Designing a minibinder for an iron-sulfur cluster biosynthesis protein

The surface that the binder covers is made mostly of loops, with short stretches of helix and strand, and it mixes hydrophobic side chains with acidic groups and exposed backbone. It belongs to an iron-sulfur cluster biosynthesis family protein from Lactobacillaceae, of which this sequence may be a single domain.

Target: MDIKITFDSEAAEILKNKKAANEAILLDLDDGVGMFSKVGQCSLDTSFRILLVEKDIDFKSDYSVEIDSNIDPIYIKASSDYIFTENITFRVRPNSQTLQMSSSAGLIDGTVNVEHIKKEEV

The starting design is a helical minibinder of 92 residues: SYRKRIFRFLKKYGQDLHPEKLWEFLKRLVHVKIDSYFKREGVDKKTIELIKKYLLPDSEEDYDEELPKNISPRDIRIAEQIFFSAMRRMVQ

Structure prediction before any mutation:
Amino acid sequence: MDIKITFDSEAAEILKNKKAANEAILLDLDDGVGMFSKVGQCSLDTSFRILLVEKDIDFKSDYSVEIDSNIDPIYIKASSDYIFTENITFRVRPNSQTLQMSSSAGLIDGTVNVEHIKKEEV
Amino acid sequence: SYRKRIFRFLKKYGQDLHPEKLWEFLKRLVHVKIDSYFKREGVDKKTIELIKKYLLPDSEEDYDEELPKNISPRDIRIAEQIFFSAMRRMVQ
């Protein structure tokens, strides 16, 4: 069964304003694995992030699963695929720039930040 | 049991329509996080599965209330922190 991610109009507008044309969208659960993992104490935090990553970075080596959406394709790690069994909806958390993530089961993460991943220079 | 406490918590504080569906999502989320954290820490796969079963049993009938011998109290506290971090984000 194909899972789809839907951003409501307000959430889509936030991403449109933050995302550059040369960036891809990743949905990240920081599980300590992969090229964008945080290390140390932050690795105990169980939270989702939206990552905006330049397309010339080879993120698909880790974020190899593509999910359909109403904006751009969303990429996740293969390890995260097991988690999602129903469609996902994002809305804007009131009075903030953060998103809320829900399914038909209810609210699954009330605070999802949007972060840019910067390409380091040599 | 954690299952009873969690259903009571989700029913009382959650803005959900389906407490059992949220519980099943929570289990999958925490399983992934626990697998990754303890694998990175060098804990063997058998011990990781015991941690998950102790913390998040598949049914109410699987009440393994006794702490498995080879699981340290520190590792259980870490797994609980992972679990409660996930649960708190479901209530807004």
């Amino acid at each position: 069964m194909d899972i789809k991610i839907t951003f409501d109009s307000e959430a889509a507008e936030i991403l449109k304003n933050k995302k550059a044309a040369n960036e891809a969208i990743l949905l990240d659960l920081d599980d300590g694995v992969g090229m964008f993992s945080k290390v140390g104490q932050c690795s105990l935090d169980t939270s989702f992030r939206i990552l905006l990553v330049e397309k010339d970075i080879d993120f698909k080596s880790d974020y190899s699963v593509e999910i359909d959406s109403n904006i751009d394709p969303i990429y996740i790690k293969a390890s995260s695929d097991y988690i999602f069994t129903e469609n996902i909806t994002f809305r804007v958390r009131p009075n903030s720039q953060t998103l809320q993530m829900s399914s038909s089961a209810g609210l699954i993460d009330g605070t999802v930040n949007v972060e840019h991943i910067k390409k380091e220079e040599v | 049991s954690y299952r009873k406490r969690i259903f009571r918590f989700l029913k009382k504080y959650g803005q959900d329509l389906h407490p059992e569906k949220l519980w099943e999502f929570l289990k999958r989320l925490v399983h992934v996080k626990i697998d990754s954290y303890f694998k990175r820490e060098g804990v063997d796969k058998k011990t990781i599965e015991l941690i998950k079963k102790y913390l998040l049993p598949d049914s109410e009938e699987d009440y393994d209330e006794e702490l498995p011998k080879n699981i340290s109290p520190r590792d259980i506290r870490i797994a609980e922190q992972i679990f409660f971090s996930a649960m708190r984000r479901m209530v807004q």

All structures here are predicted, and each outcome comes from scoring a modelled interface rather than from an experiment. The binder meets the target mainly through its second and fifth helices. Every replacement is made in the binder, and each variant is compared with its parent, the best design up to that point.

1. What happens with D16T/L22F/M90V, spread over a loop and helices 2 and 5? Predicted affinity holds about level, and the parent stays. Binder Leu22 rests against target Ala105 and Gly106, whereas phenylalanine only grazes Ala105 and Leu107. Val90 reaches target Ile108 just as methionine does, and Thr16 gives up only a faint contact. These positions appear to allow some latitude.

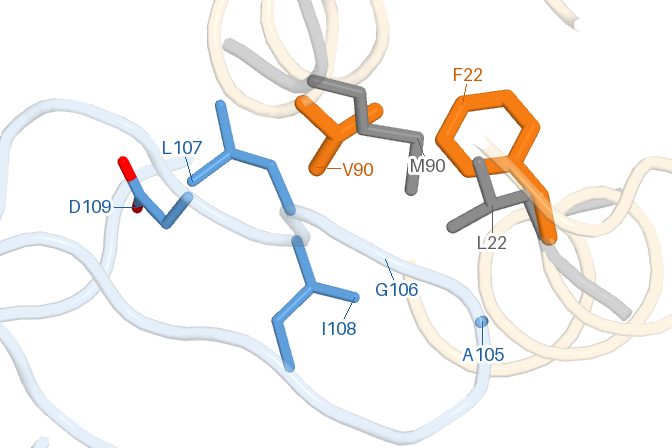
L22F and M90V beside target Ala105 to Asp109, with old side chains gray, new ones orange and target residues blue. Each close-up shows one of several predicted models, with close polar atoms joined by dashes; the description keeps to bonds found in a majority of the models.

2. How does H18N/H31K/I82M compare? It scores above the parent and takes its place. In the binder's loop, His18 hardly reaches the target, but Asn18 makes a backbone-to-backbone hydrogen bond with target Ala105. Lys31 remains marginal, and Met82 keeps isoleucine's packing on target Leu44 and its backbone bond to Thr46. The new loop bond may help, though the three replacements cannot be judged separately.

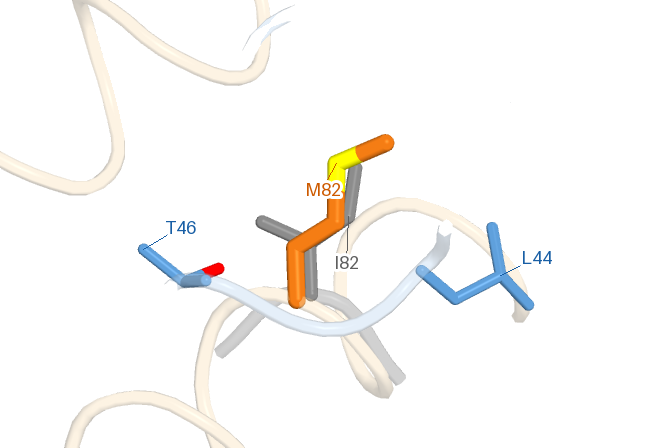
I82M next to target Leu44 and Thr46.

3. What does L22Q/R28I/V32A do to helix 2? Predicted affinity falls sharply. Binder Arg28 lies along target Tyr82, Ile83 and Thr85, hydrogen bonding to Thr85 and the Ile83 backbone. Isoleucine cannot donate those bonds and keeps only the Tyr82 contact. Shortening Val32 to alanine removes most of its packing on the same patch. These losses probably outweigh the bond that binder Gln22 gains to the backbone of target Leu107.

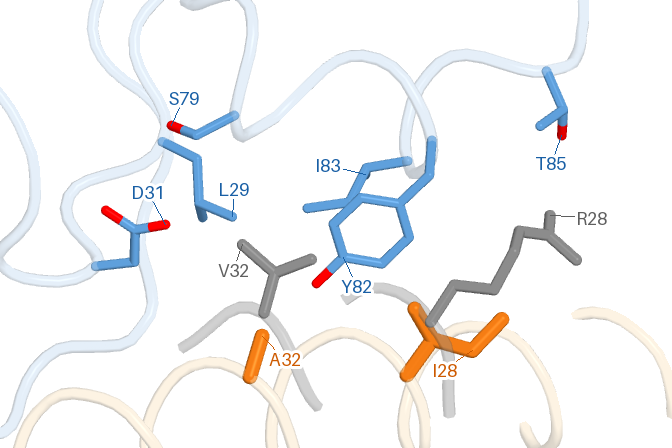
R28I and V32A near target Tyr82, Ile83 and Thr85.

4. Suppose the charges on helix 2 are rearranged by K21E/L26K/E41K? The variant scores far below the parent. Binder Lys21 forms a salt bridge with target Glu86 and a hydrogen bond with Ser104, while Glu21 puts one negative charge beside another. That repulsion is the likeliest cause. Binder Lys26 newly reaches target Ile108, evidently without making up the loss, and Lys41 finds no lasting partner.

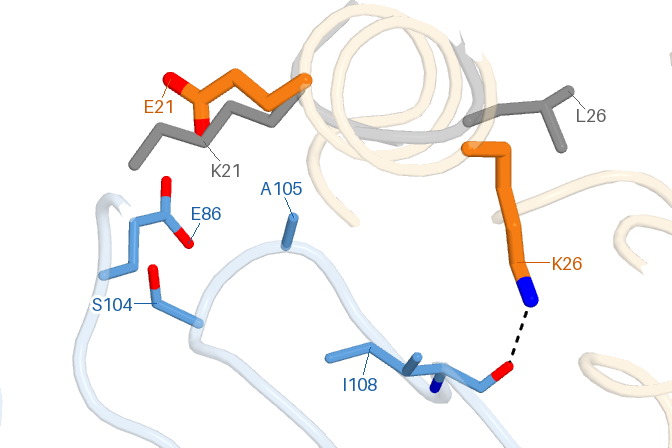
K21E and L26K with target Glu86, Ser104, Ala105 and Ile108.

5. Where does R40M/A86M/M90Y leave the design? Predicted affinity drops a long way. Binder Met40 touches target Gly32 but lacks arginine's hydrogen bond to its backbone. Met86 still meets target Thr46, and Tyr90 adds a backbone bond at target Ile108. Meanwhile binder Phe25 loses target Phe84, and binder Leu29 loses target Phe48. The bulkier side chains on helix 5 may be disturbing the fit of helix 2.

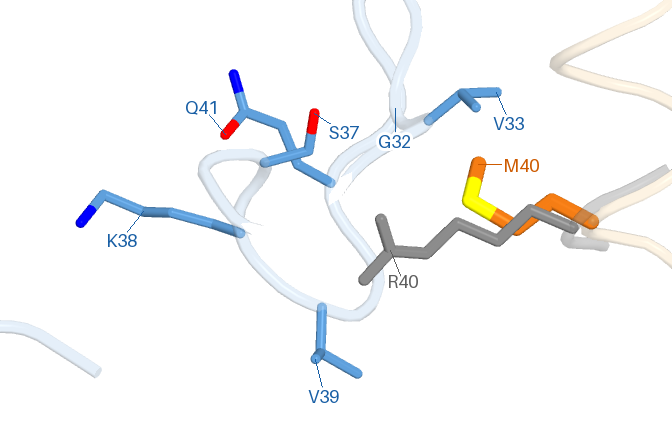
R40M beside target Gly32, Val33 and Val39.

6. And V32T/A86L/R89H, which alters both contacting helices? It scores far below the parent, and no reliable binding arrangement is predicted, so we can reason only from the old contacts. Binder Arg89 forms a salt bridge with target Asp109 and lies against Ser47 and Thr111. Histidine, shorter and mostly neutral, would be a poor stand-in. Threonine also brings a hydroxyl to Val32's hydrophobic contact, and Leu86 may crowd target Thr46.

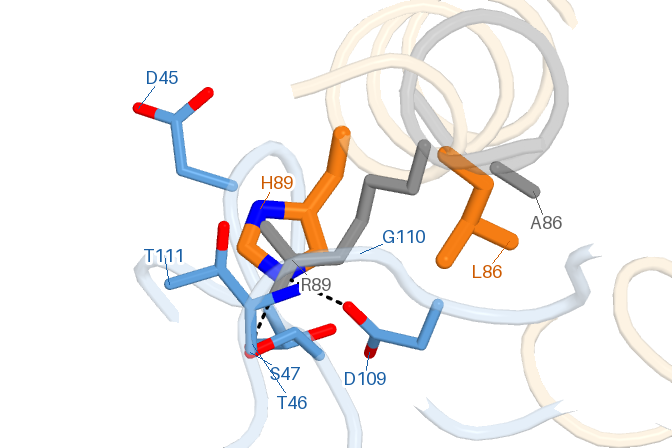
R89H and A86L near target Thr46, Ser47, Asp109 and Thr111.

7. What follows from L29I/K31E/Y37L, all on helix 2? Predicted affinity is essentially unchanged, so the parent is kept. Binder Ile29 loses target Thr46 but still sits against target Leu29, Phe48 and Ile83, preserving the hydrophobic center. Glu31 gains a hydrogen bond to target Tyr82, while Leu37 gives up tyrosine's packing on target Cys42 and Leu44. The gains and losses may simply cancel.

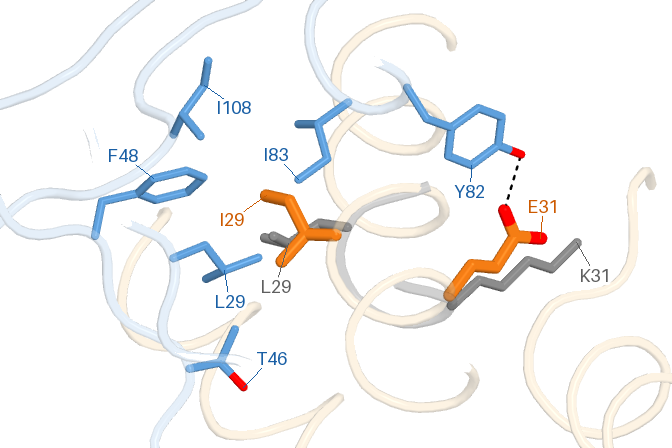
L29I and K31E among target Leu29, Thr46, Phe48, Tyr82 and Ile83.

8. How does the binder respond to L17E/R28P/Y37R? Predicted affinity falls steeply, and the complex cannot be modelled with confidence. Proline is the main suspect: it cannot supply Arg28's hydrogen bonds to target Ile83 and Thr85, and it tends to bend a helix. Binder Leu17 and Tyr37, which touch target Gly106 and Leu44 respectively in the parent, also become charged, so the blame may be shared.

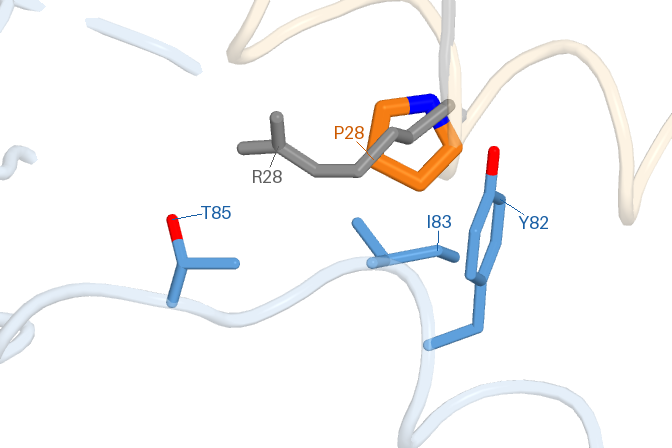
R28P near target Tyr82, Ile83 and Thr85, with the variant laid onto the earlier design's pose.

9. What about F25M/V32A/E41I, again along helix 2? This variant scores well below the parent. The ring of binder Phe25 spans target Phe48, Ile83, Phe84 and Ile108, but the slimmer methionine retains only Ile108. Ala32 again makes little contact, and Ile41 has no steady partner. Even the unchanged binder Arg28 loses its bonds to target Ile83 and Thr85, suggesting that hydrophobic packing holds the polar contacts in place.

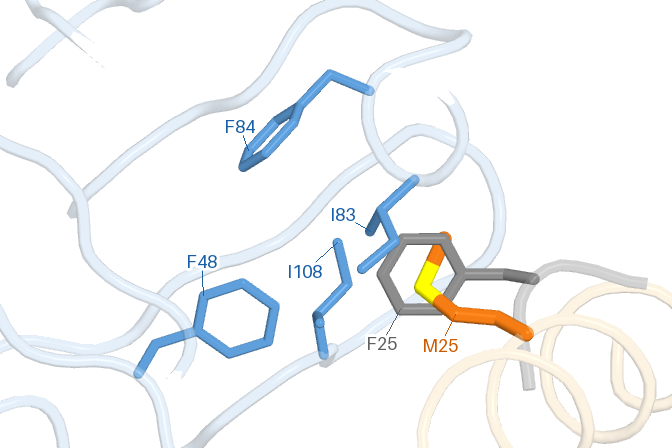
F25M against target Phe48, Ile83, Phe84 and Ile108.

10. What is the effect of L17E/E66D/P73S, in a loop and helices 4 and 5? It scores level with the parent and is set aside. Binder position 17 trades packing on target Gly106 for a backbone bond with Ala105, while positions 66 and 73 stay off the interface. Since Glu17 is tolerated here, it probably does not explain the fall in variant 8.

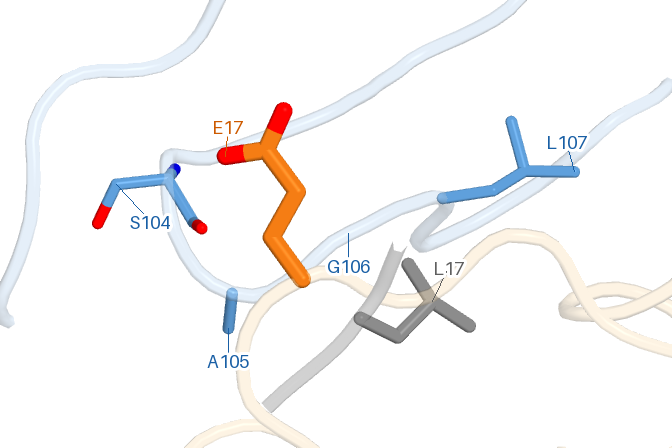
L17E beside target Ser104 to Leu107.

11. What does a single replacement in helix 1, I6L, bring? Predicted affinity rises, and this becomes the parent. Neither isoleucine nor leucine makes steady contact with the target. Binder Asn18 exchanges its backbone bond to target Ala105 for packing, and binder Leu17 loses target Gly106. The contacts do not explain the gain, although altered packing within the binder is possible.

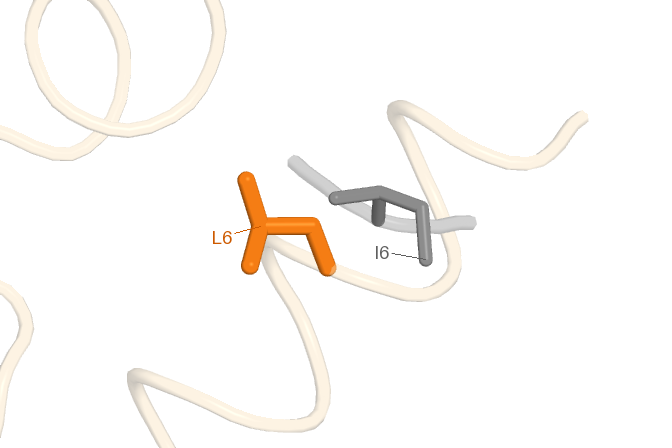
I6L, with no target residue near enough to be drawn.

12. How does K33Q/E41R/Q81F fare across helices 2 and 5? It scores below the parent. Binder Lys33 donates hydrogen bonds to the backbone of target Asp30, Ser43 and Asp45, whereas glutamine bonds only to Thr46. Phe81 packs against target Leu44 and Asp45, but the neighboring binder Met82 loses its hold on target Leu44 and Thr46. Arg41 stays clear of the target. A looser grip around Ser43 to Thr46 could account for the decline.

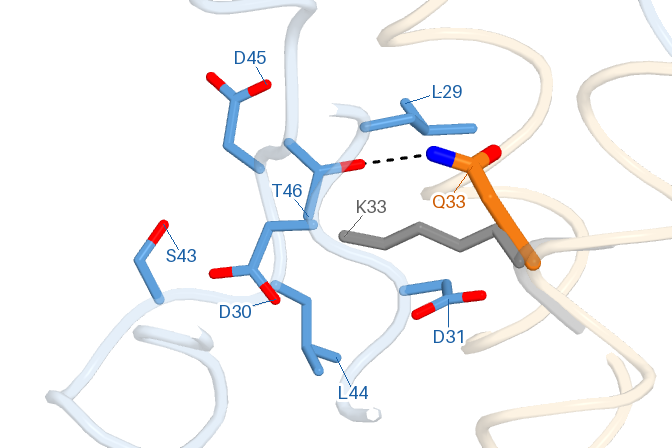
K33Q near target Asp30, Asp31 and Ser43 to Thr46.

13. Which way does R28V/E41D/M90V move the prediction? Predicted affinity falls. Binder Val28 still packs on target Tyr82 and Ile83, but arginine's hydrogen bonds are gone. Val90 keeps target Ile108, as it does in the neutral variant 1, and position 41 is at most a marginal contact. That points to position 28, where hydrophobic packing alone seems insufficient.

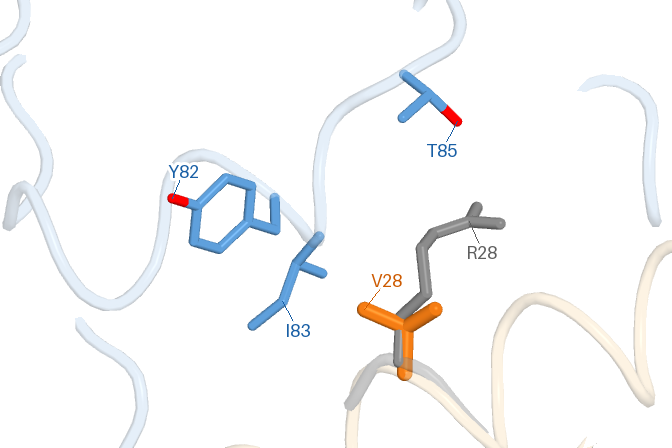
R28V beside target Tyr82, Ile83 and Thr85.

14. What comes of I76V alone, in helix 5? Predicted affinity barely moves, and the parent stands. The binder loses one carbon from a side chain that has no steady target contact before or after, and the interface appears indifferent.

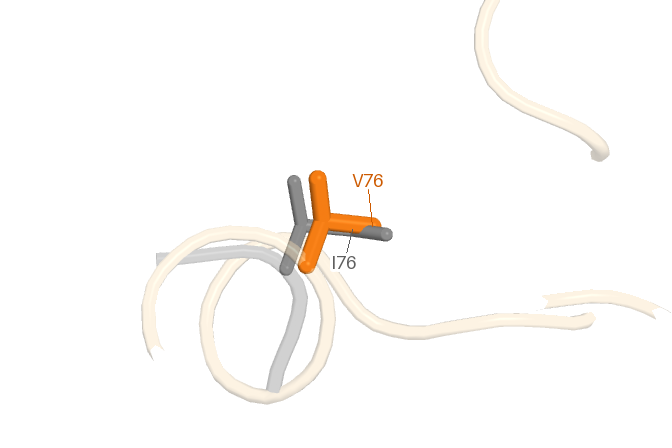
I76V, which has no target residue close enough to show.

15. Where does L17S/K33H/E66D land? It scores above the parent and succeeds it. Binder His33 keeps lysine's bond to the target Ser43 backbone, loses those to Asp30 and Asp45, and gains one to Thr46. Its ring also packs against target Asp31, Leu44 and Thr46, a combination of bonding and packing that Gln33 lacks. Ser17 is peripheral and Asp66 is off the interface, so histidine is the likeliest contributor. Still, binder Asn18 also regains its bond to target Ala105, and no replacement is isolated.

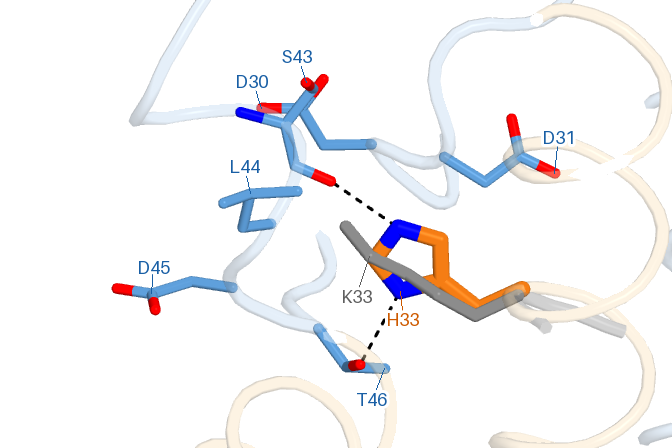
K33H among target Asp31, Ser43, Leu44 and Thr46.

16. What should we expect from R28K/L29Y/A86P, on helices 2 and 5? Predicted affinity falls heavily, with no trustworthy model of the complex. Lysine keeps Arg28's charge but lacks its branched hydrogen-bonding group. Tyrosine may be too large and polar for binder Leu29's place against target Phe48 and Ile83. Proline could distort helix 5 where it meets target Thr46. Any of these might be responsible.

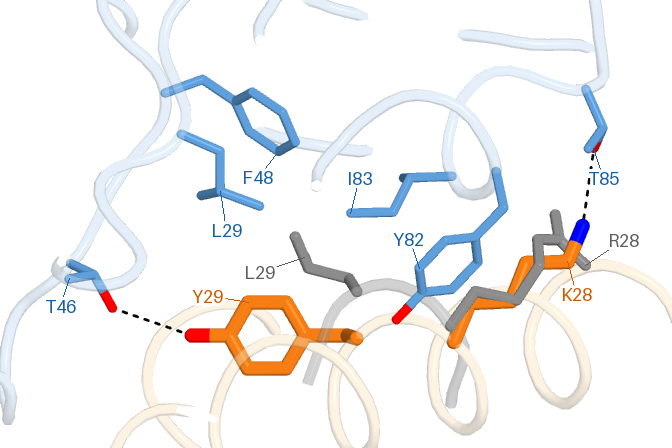
R28K and L29Y near target Leu29, Phe48, Tyr82, Ile83 and Thr85.

17. How does D16N/Q81R/A86L turn out, in a loop and helix 5? It scores far below the parent. Binder Asn16 remains peripheral. Arg81 keeps glutamine's packing on target Leu44 but loses its hydrogen bond to Asp45. Leu86, although larger than alanine, hardly touches target Thr46, and binder Leu29 loses that residue too. Every variant that replaces Ala86 falls steeply, always alongside other changes, which suggests there is little room here.

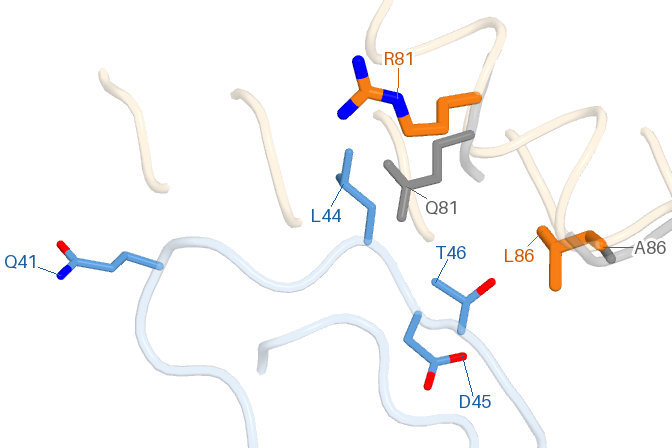
Q81R and A86L beside target Leu44, Asp45 and Thr46.

The best design is variant 15, which carries I6L/L17S/H18N/H31K/K33H/E66D/I82M from variants 2, 11 and 15. It scores far above the start, and its interface is predicted with confidence.

Final design: SYRKRLFRFLKKYGQDSNPEKLWEFLKRLVKVHIDSYFKREGVDKKTIELIKKYLLPDSEEDYDEDLPKNISPRDIRIAEQMFFSAMRRMVQ

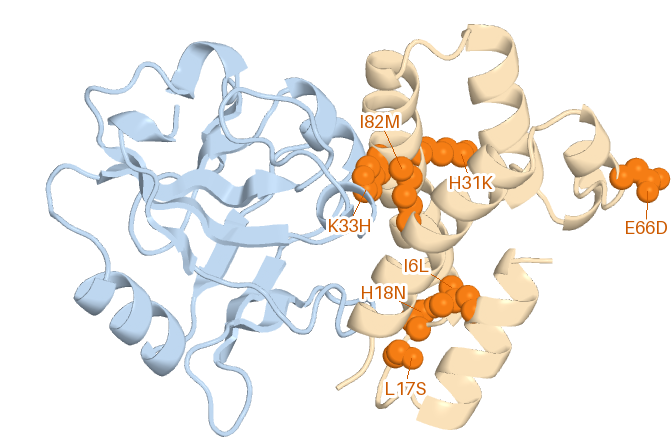
The final complex, with the target pale blue, the binder pale orange and side chains that differ from the start as orange spheres.

What, then, does this target want? The predictions favor a hydrophobic center on binder helix 2: an aromatic ring at 25, leucine or isoleucine at 29 and valine at 32, together covering target Leu29, Phe48, Tyr82, Ile83, Phe84 and Ile108. Around that center they favor binder Lys21 opposite target Glu86, Arg28 bonding to target Ile83 and Thr85, and Arg89 opposite target Asp109. Target Ser43 to Thr46 seems best served by histidine at binder position 33, glutamine at 81 and a small alanine at 86.

The predictions argue against an acid at binder position 21, smaller side chains at 25 or 32, losing either of those arginines, bulk at 86 and proline within the contacting helices. Most of these preferences are inferred from replacements made together, so they are firmest where several variants agree, as at positions 28, 32 and 86.